The starting design was a 64-residue helical minibinder, set against an R3H domain-containing protein.

Target: MSVESSEHALSAEASEDQDSVAGTVNAGKGTSASRLEEEGDVAADYLEELLDIADIDGDIDIEVRNGRTYISIVTEEESAGLESLVGRDGEVLEALQELTRLSVLSATENRSRLVLDINGYRKERAGHLQKIAEDAVASVKENGEAVALEPMSAYERKIVHDAVADLGFVSESEGEGAGRHIVVSAD

Starting design: SDDDDDDWFDNESEVIKAIFIAVQAFLAKYSPYPDGGGDSKDFIAKLIKLFLDAYDVYKYFISN

In silico complex, binder last:
Amino acid sequence: MSVESSEHALSAEASEDQDSVAGTVNAGKGTSASRLEEEGDVAADYLEELLDIADIDGDIDIEVRNGRTYISIVTEEESAGLESLVGRDGEVLEALQELTRLSVLSATENRSRLVLDINGYRKERAGHLQKIAEDAVASVKENGEAVALEPMSAYERKIVHDAVADLGFVSESEGEGAGRHIVVSAD
Amino acid sequence: SDDDDDDWFDNESEVIKAIFIAVQAFLAKYSPYPDGGGDSKDFIAKLIKLFLDAYDVYKYFISN
């Protein structure tokens, strides 16, 4: 009886012990966490090959949370050169994310919504985006006019949407493709 | 009513653009290669294969 964590219906499932849990990795839609872990493993393999080809020193961390796989390339070495993988305004990082998602599609036959971060770019960017949201809300408070923000990726727009909502204001995405941006308003 | 989650690209030009950007970034890392030695040829070949495999996957899934 190894499954004591879940009281509901535990008795029947726990009849088989540790190794039968391997089926959890193979389970279908009911175990989306195991699918997301597989996405991470595949993505990490792809990115490790890329780093090896380019002789770039980096460590790959995988985290599954909030229904998505998060992949981070980081280094303990200050001079590893990961900045070139981010590029101006993150354009290289975005391209690598798309290519990594294709690798996962090939291996798993599922479209992945994984998020790639490199050298902490997205983490630092999230702090900046919070400030942008706060400034936009402050502007709307002062003059009542909607504020249009600079274009940003869908992932970044979600951060801003959440930040604006937390501040009690409204935001919507407008535009298409690379021009898609957020407009912040009072209502 | 808001879109706000990441969407997959859904046309060939976005995939080709991503490959182009990635290739240029990695070639720039070797941009001051002094003699274009054997390692640079092997590097370029492996890099191109890695990214073109992704493009082949995209074409397969779109054609089905």

The binder's second and third helices lay across a largely nonpolar patch of the target's helices, including L50, I53, L96, L99 and L102. Its acidic first helix reached toward target arginines, and the following loop rested W8 and F9 near target L102. All structures and binding effects here were computed, not measured, and may be mistaken.

Each design was compared with the template, the best design up to that point. Swaps always refer to binder residues.

## Design 1: positions 4, 14, 26 and 30

The swaps were D4->G, E14->A, F26->D and Y30->A. D4 had hydrogen-bonded to target H161 and S173, and E14 had grazed target E98. F26 had nestled among target L50, A54, L85 and L96, while Y30 had packed against target A54 and hydrogen-bonded to its backbone.

Computed binding went down sharply, and no reliable pose emerged. Putting a charge among leucines at position 26 was a likely cause, though the other swaps may have contributed.

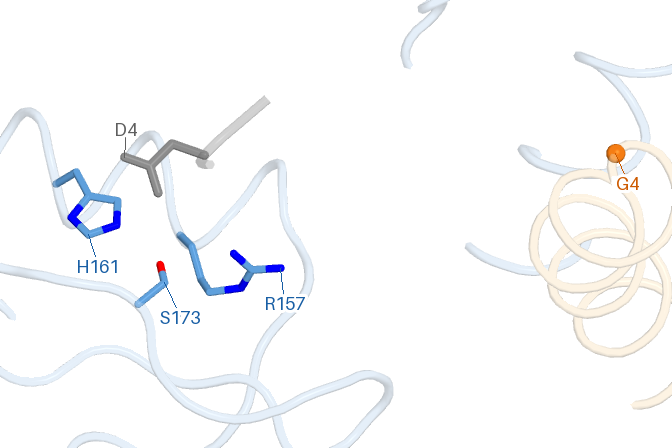
D4->G overlaid on the template's pose near target R157, H161 and S173, with the old side chain gray, the new one orange and target residues blue. The close-ups each come from a single predicted structure, whose polar contacts are dashed; the discussion ignores those that don't recur across predictions.

## Design 2: positions 8 and 33

This design paired W8->G with Y33->R. W8 had leaned on target R101, L102, L105, R111 and S112, while Y33 had no lasting contact.

It ranked higher and became the template. G8 hardly touched the target, but R33 formed a salt bridge with target D55. The binder's D7 gained a backbone hydrogen bond to target R111, while its D3 lost a salt bridge to target R180. The new charge pair or a more flexible loop could have helped.

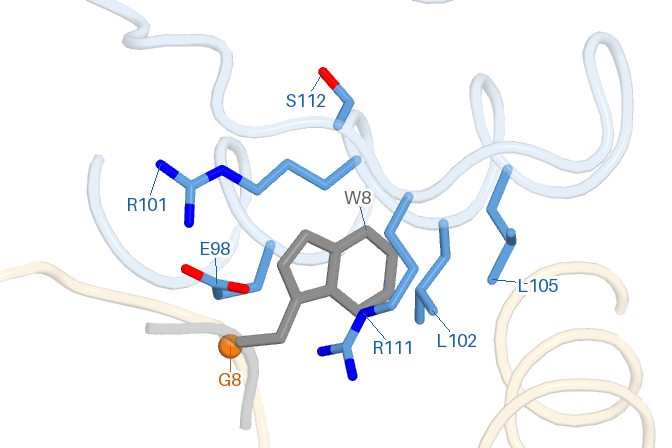
W8->G beside target E98, R101, L102, L105, R111 and S112.

## Design 3: position 26

F26->Y added a hydroxyl to the ring that sat among target L50, A54, L85 and L96.

The modelled interaction got far weaker, with no dependable pose. This greasy pocket probably offered the hydroxyl neither room nor a hydrogen-bonding partner to make up for lost water.

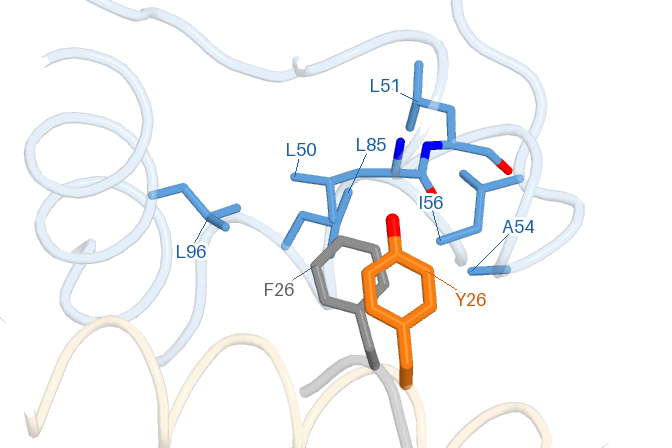
F26->Y overlaid on the template's pose among target L50, L51, A54, I56, L85 and L96.

## Design 4: position 3

D3->N removed the charge from a residue that only brushed target A154 and R180.

Predicted affinity stayed about the same, and the template stood. N3 still skimmed target R180, suggesting that so loose a contact had gained little from the charge.

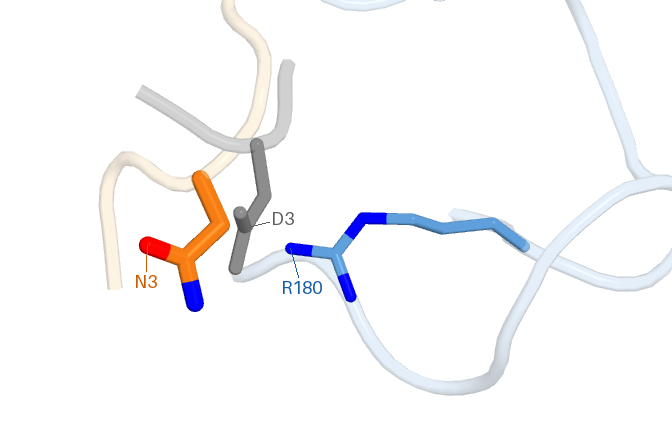
D3->N beside target R180.

## Design 5: position 46

K46->R exchanged one positive side chain for another where the lysine had rested on target I53.

The ranking hardly moved, so the swap was not kept. R46 held that contact and added salt bridges to target E49 and D52. Exposed charge pairs compete with water, which may be why these brought no clear gain.

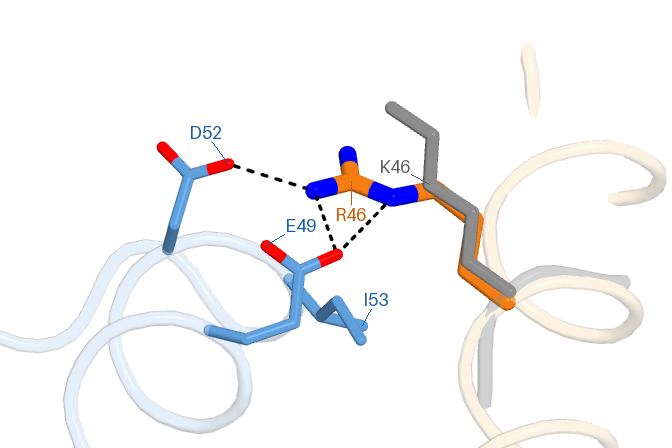
K46->R with target E49, D52 and I53.

## Design 6: positions 6, 7, 9 and 46

D6->N, D7->S, F9->L and K46->L came together. D6 had made a salt bridge and a backbone hydrogen bond with target R101, while sitting near the like-charged target E98. D7 had a backbone hydrogen bond to target R111, F9 had covered target E98 and L102, and K46 had touched target I53.

The set was predicted to destabilize the complex severely, and no trustworthy pose was found. Losing acidic groups and an aromatic ring together may have unmoored the binder's N-terminal stretch.

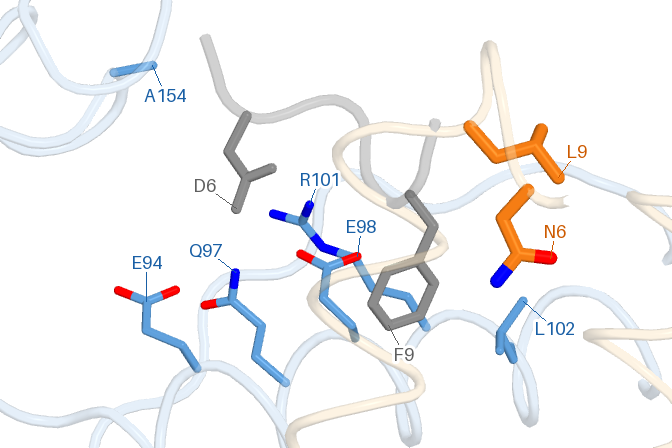
D6->N and F9->L overlaid on the template's pose near target E94, Q97, E98, R101, L102 and A154.

## Design 7: position 29

K29->S shortened a side chain that had lain against target I56.

Computed binding was essentially unchanged, as was the template. S29 made only glancing contact with target A54, I56 and S84, so the lysine's packing appeared dispensable.

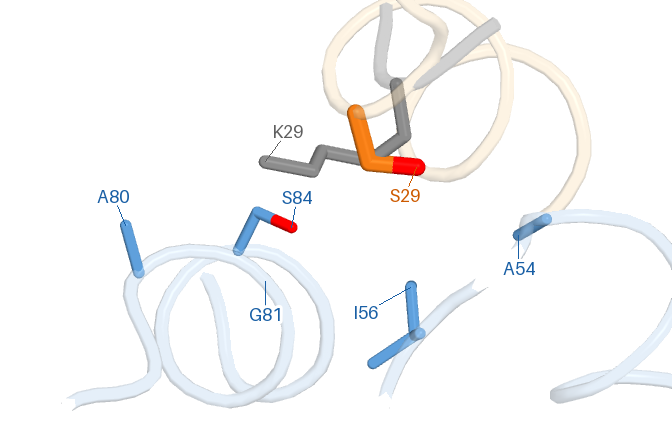
K29->S near target A54, I56, A80, G81 and S84.

## Design 8: positions 3, 29, 54 and 62

Here D3->F, K29->S, A54->L and I62->F were combined. D3 had brushed target A154 and R180, and K29 had met target I56. The binder's A54 had touched target L102, and I62 had packed against target L105 and R111.

Predicted affinity increased, and all four swaps entered the template. L54 reached target Y46, L99, L102 and S103. F3 settled on target K158, F62 lay on target L105, and S29 stayed peripheral. The binder's A18 and I19 gained packing on target L99, while its D4 lost its hold on target R157 and H161.

Leucine filling space that alanine had left empty was a plausible explanation, but that swap was never tested alone.

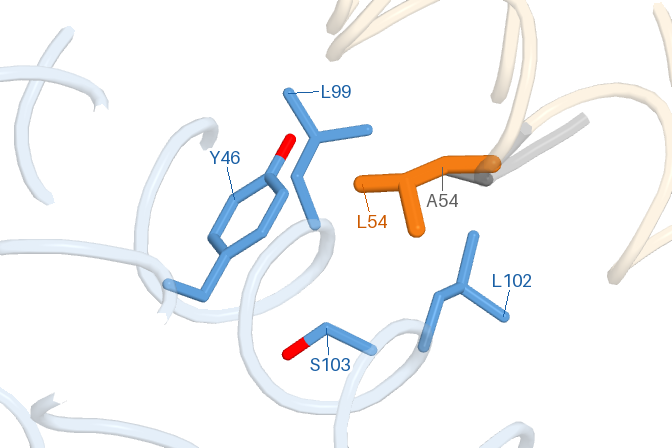
A54->L among target Y46, L99, L102 and S103.

## Design 9: position 46

K46->R was tried on the updated template, where the lysine still rested on target I53.

The modelled interaction held level, and lysine stayed. R46 touched target I53 without forming salt bridges this time. Either side chain's hydrocarbon stem seemed able to supply that packing.

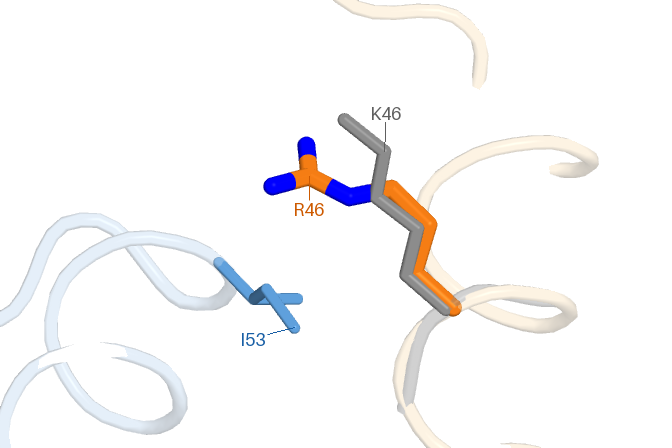
K46->R beside target I53.

## Design 10: position 34

P34->H changed a loop residue with no persistent target contact.

This design ranked about even with the template and was set aside. H34 also stayed clear of the target. A salt bridge between binder D6 and target R68 disappeared at little apparent cost.

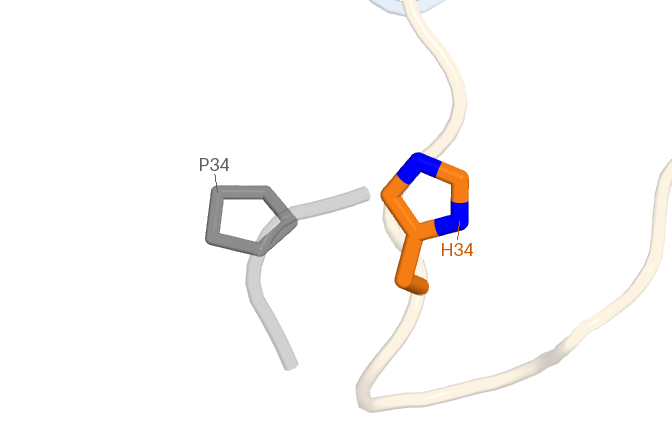
P34->H, with the old binder overlaid on the new pose and no target residue close enough to draw.

## Design 11: positions 6, 9, 29 and 61

The swaps were D6->W, F9->Y, S29->A and F61->D. D6 had paired with target R68, and F9 had covered target E98 and L102. S29 had grazed target I56, G81 and S84, while F61 had lain on target L105 and E109.

Predicted affinity decreased steeply, despite several new contacts. W6 packed against target R68, A154 and Y155, Y9 hydrogen-bonded to the backbone of target R101 and L102, and D61 paired with target R111. A29 still made little contact. Meanwhile, binder F51 lost touch with target L96. Placing a charge against target L105 may have been costly, though no single swap could be blamed.

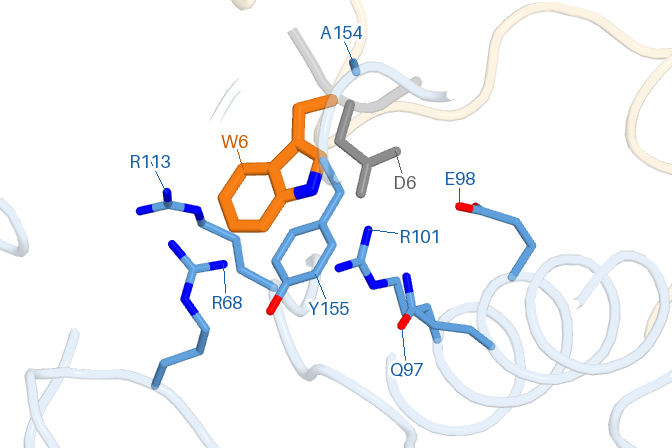
D6->W near target R68, Q97, E98, R101, R113, A154 and Y155.

## Design 12: positions 22 and 25

A22->D and A25->E put acids on the binder's second helix. A22 had lightly touched target L96 and L99, and A25 had sat against target V92.

Computed binding dropped a long way, leaving no credible pose. Both alanines had faced nonpolar side chains, where larger, charged groups would probably be crowded and cut off from water.

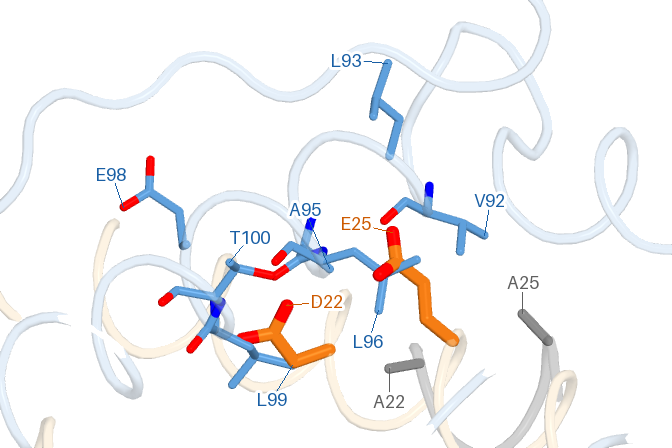
A22->D and A25->E overlaid on the template's pose near target V92, L93, A95, L96, E98, L99 and T100.

## Design 13: positions 9 and 19

F9->N was joined by I19->F. F9 had packed against target E98 and L102, and I19 against target L99.

The pair ranked much lower. N9 made a backbone hydrogen bond to target E98 but gave up the ring's packing, while F19 stayed on target L99. Binder F26 also lost contact with target I56. Uncovering target L102, or wedging in extra bulk at position 19, could have accounted for the fall.

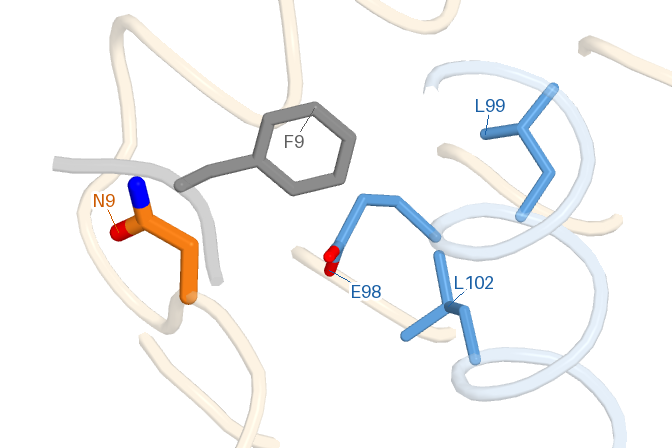
F9->N with target E98, L99 and L102.

## Design 14: position 43

F43->V trimmed a third-helix residue that had spanned target I53 and A54.

The swap was predicted to stabilize the complex and joined the template. V43 touched only target I53, but contacts appeared elsewhere. Binder F26 reached target L51, D7 formed a salt bridge with target R101, and G8 made a backbone hydrogen bond to target E98, although D6 let go of target R68. The smaller side chain may have allowed the binder to settle more snugly.

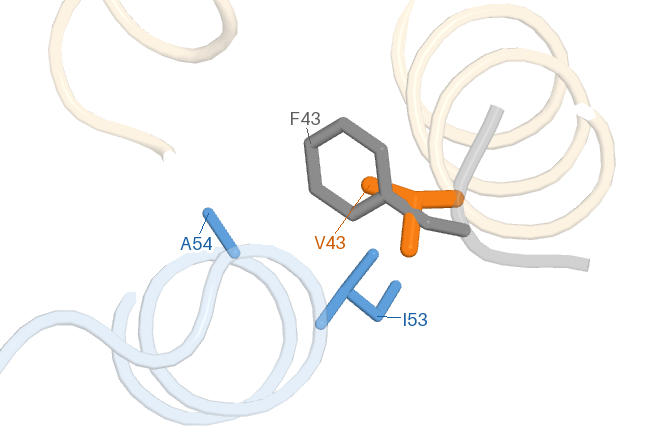
F43->V beside target I53 and A54.

## Design 15: positions 3, 29, 43 and 57

This design combined F3->D, S29->Q, V43->M and V57->L. F3 had skimmed target A154, while S29 had touched target I56 and hydrogen-bonded to the backbone of target G81. V43 had rested on target I53, and V57 on target S106.

The modelled interaction got much weaker. D3 gained salt bridges to target R157 and R180, Q29 added a hydrogen bond to target S84, M43 reached target A54, and L57 stayed on target S106. However, binder F26 lost target L51, F9 lost target L99, and G8 lost its hydrogen bond. The longer side chains may have propped the surfaces apart.

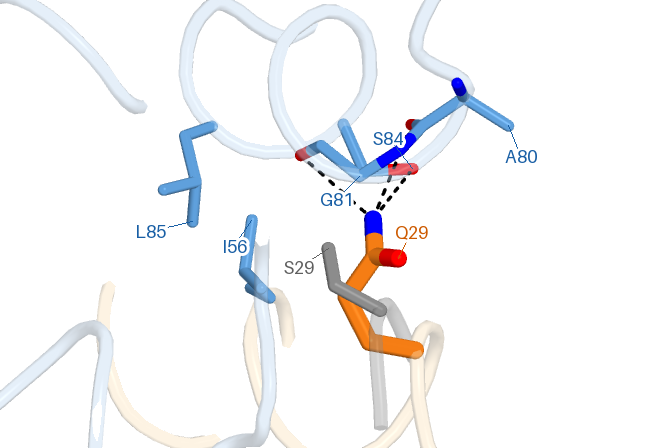
S29->Q near target I56, A80, G81, S84 and L85.

## The overall best

Design 14 finished on top, ranking far higher than the start, with a confidently predicted interface. It carried D3->F, W8->G, K29->S, Y33->R, F43->V, A54->L and I62->F.

Final design: SDFDDDDGFDNESEVIKAIFIAVQAFLASYSPRPDGGGDSKDVIAKLIKLFLDLYDVYKYFFSN

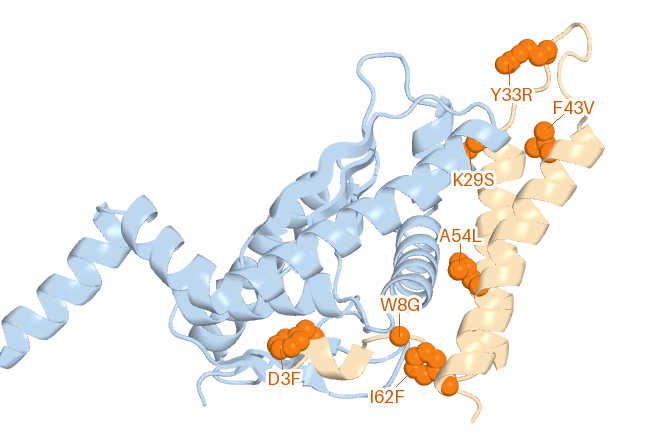
The final complex, with the target pale blue, the binder pale orange and side chains that differ from the start as orange spheres.

## What this target wants

The predictions favored a close-fitting nonpolar face. On the binder's second helix, that meant phenylalanine at 26 among target L50, L51, L85 and L96, with alanines at 22 and 25. On the third, binder L50, F51 and L54 covered the patch around target Y46, L50 and L99, while F61 and F62 lay on target L105. Valine was preferred to phenylalanine at binder position 43.

In the binder's first loop, the favored arrangement was an acidic D7 near target R101, glycine at 8 and F9 over target L102. Every design that replaced F9 ranked far lower, though each carried other swaps too. Binder positions 3, 29, 34 and 46 each tolerated a single swap.

The predictions argued against a hydroxyl at binder position 26, charges on the nonpolar face, and trading central packing for extra salt bridges around the rim.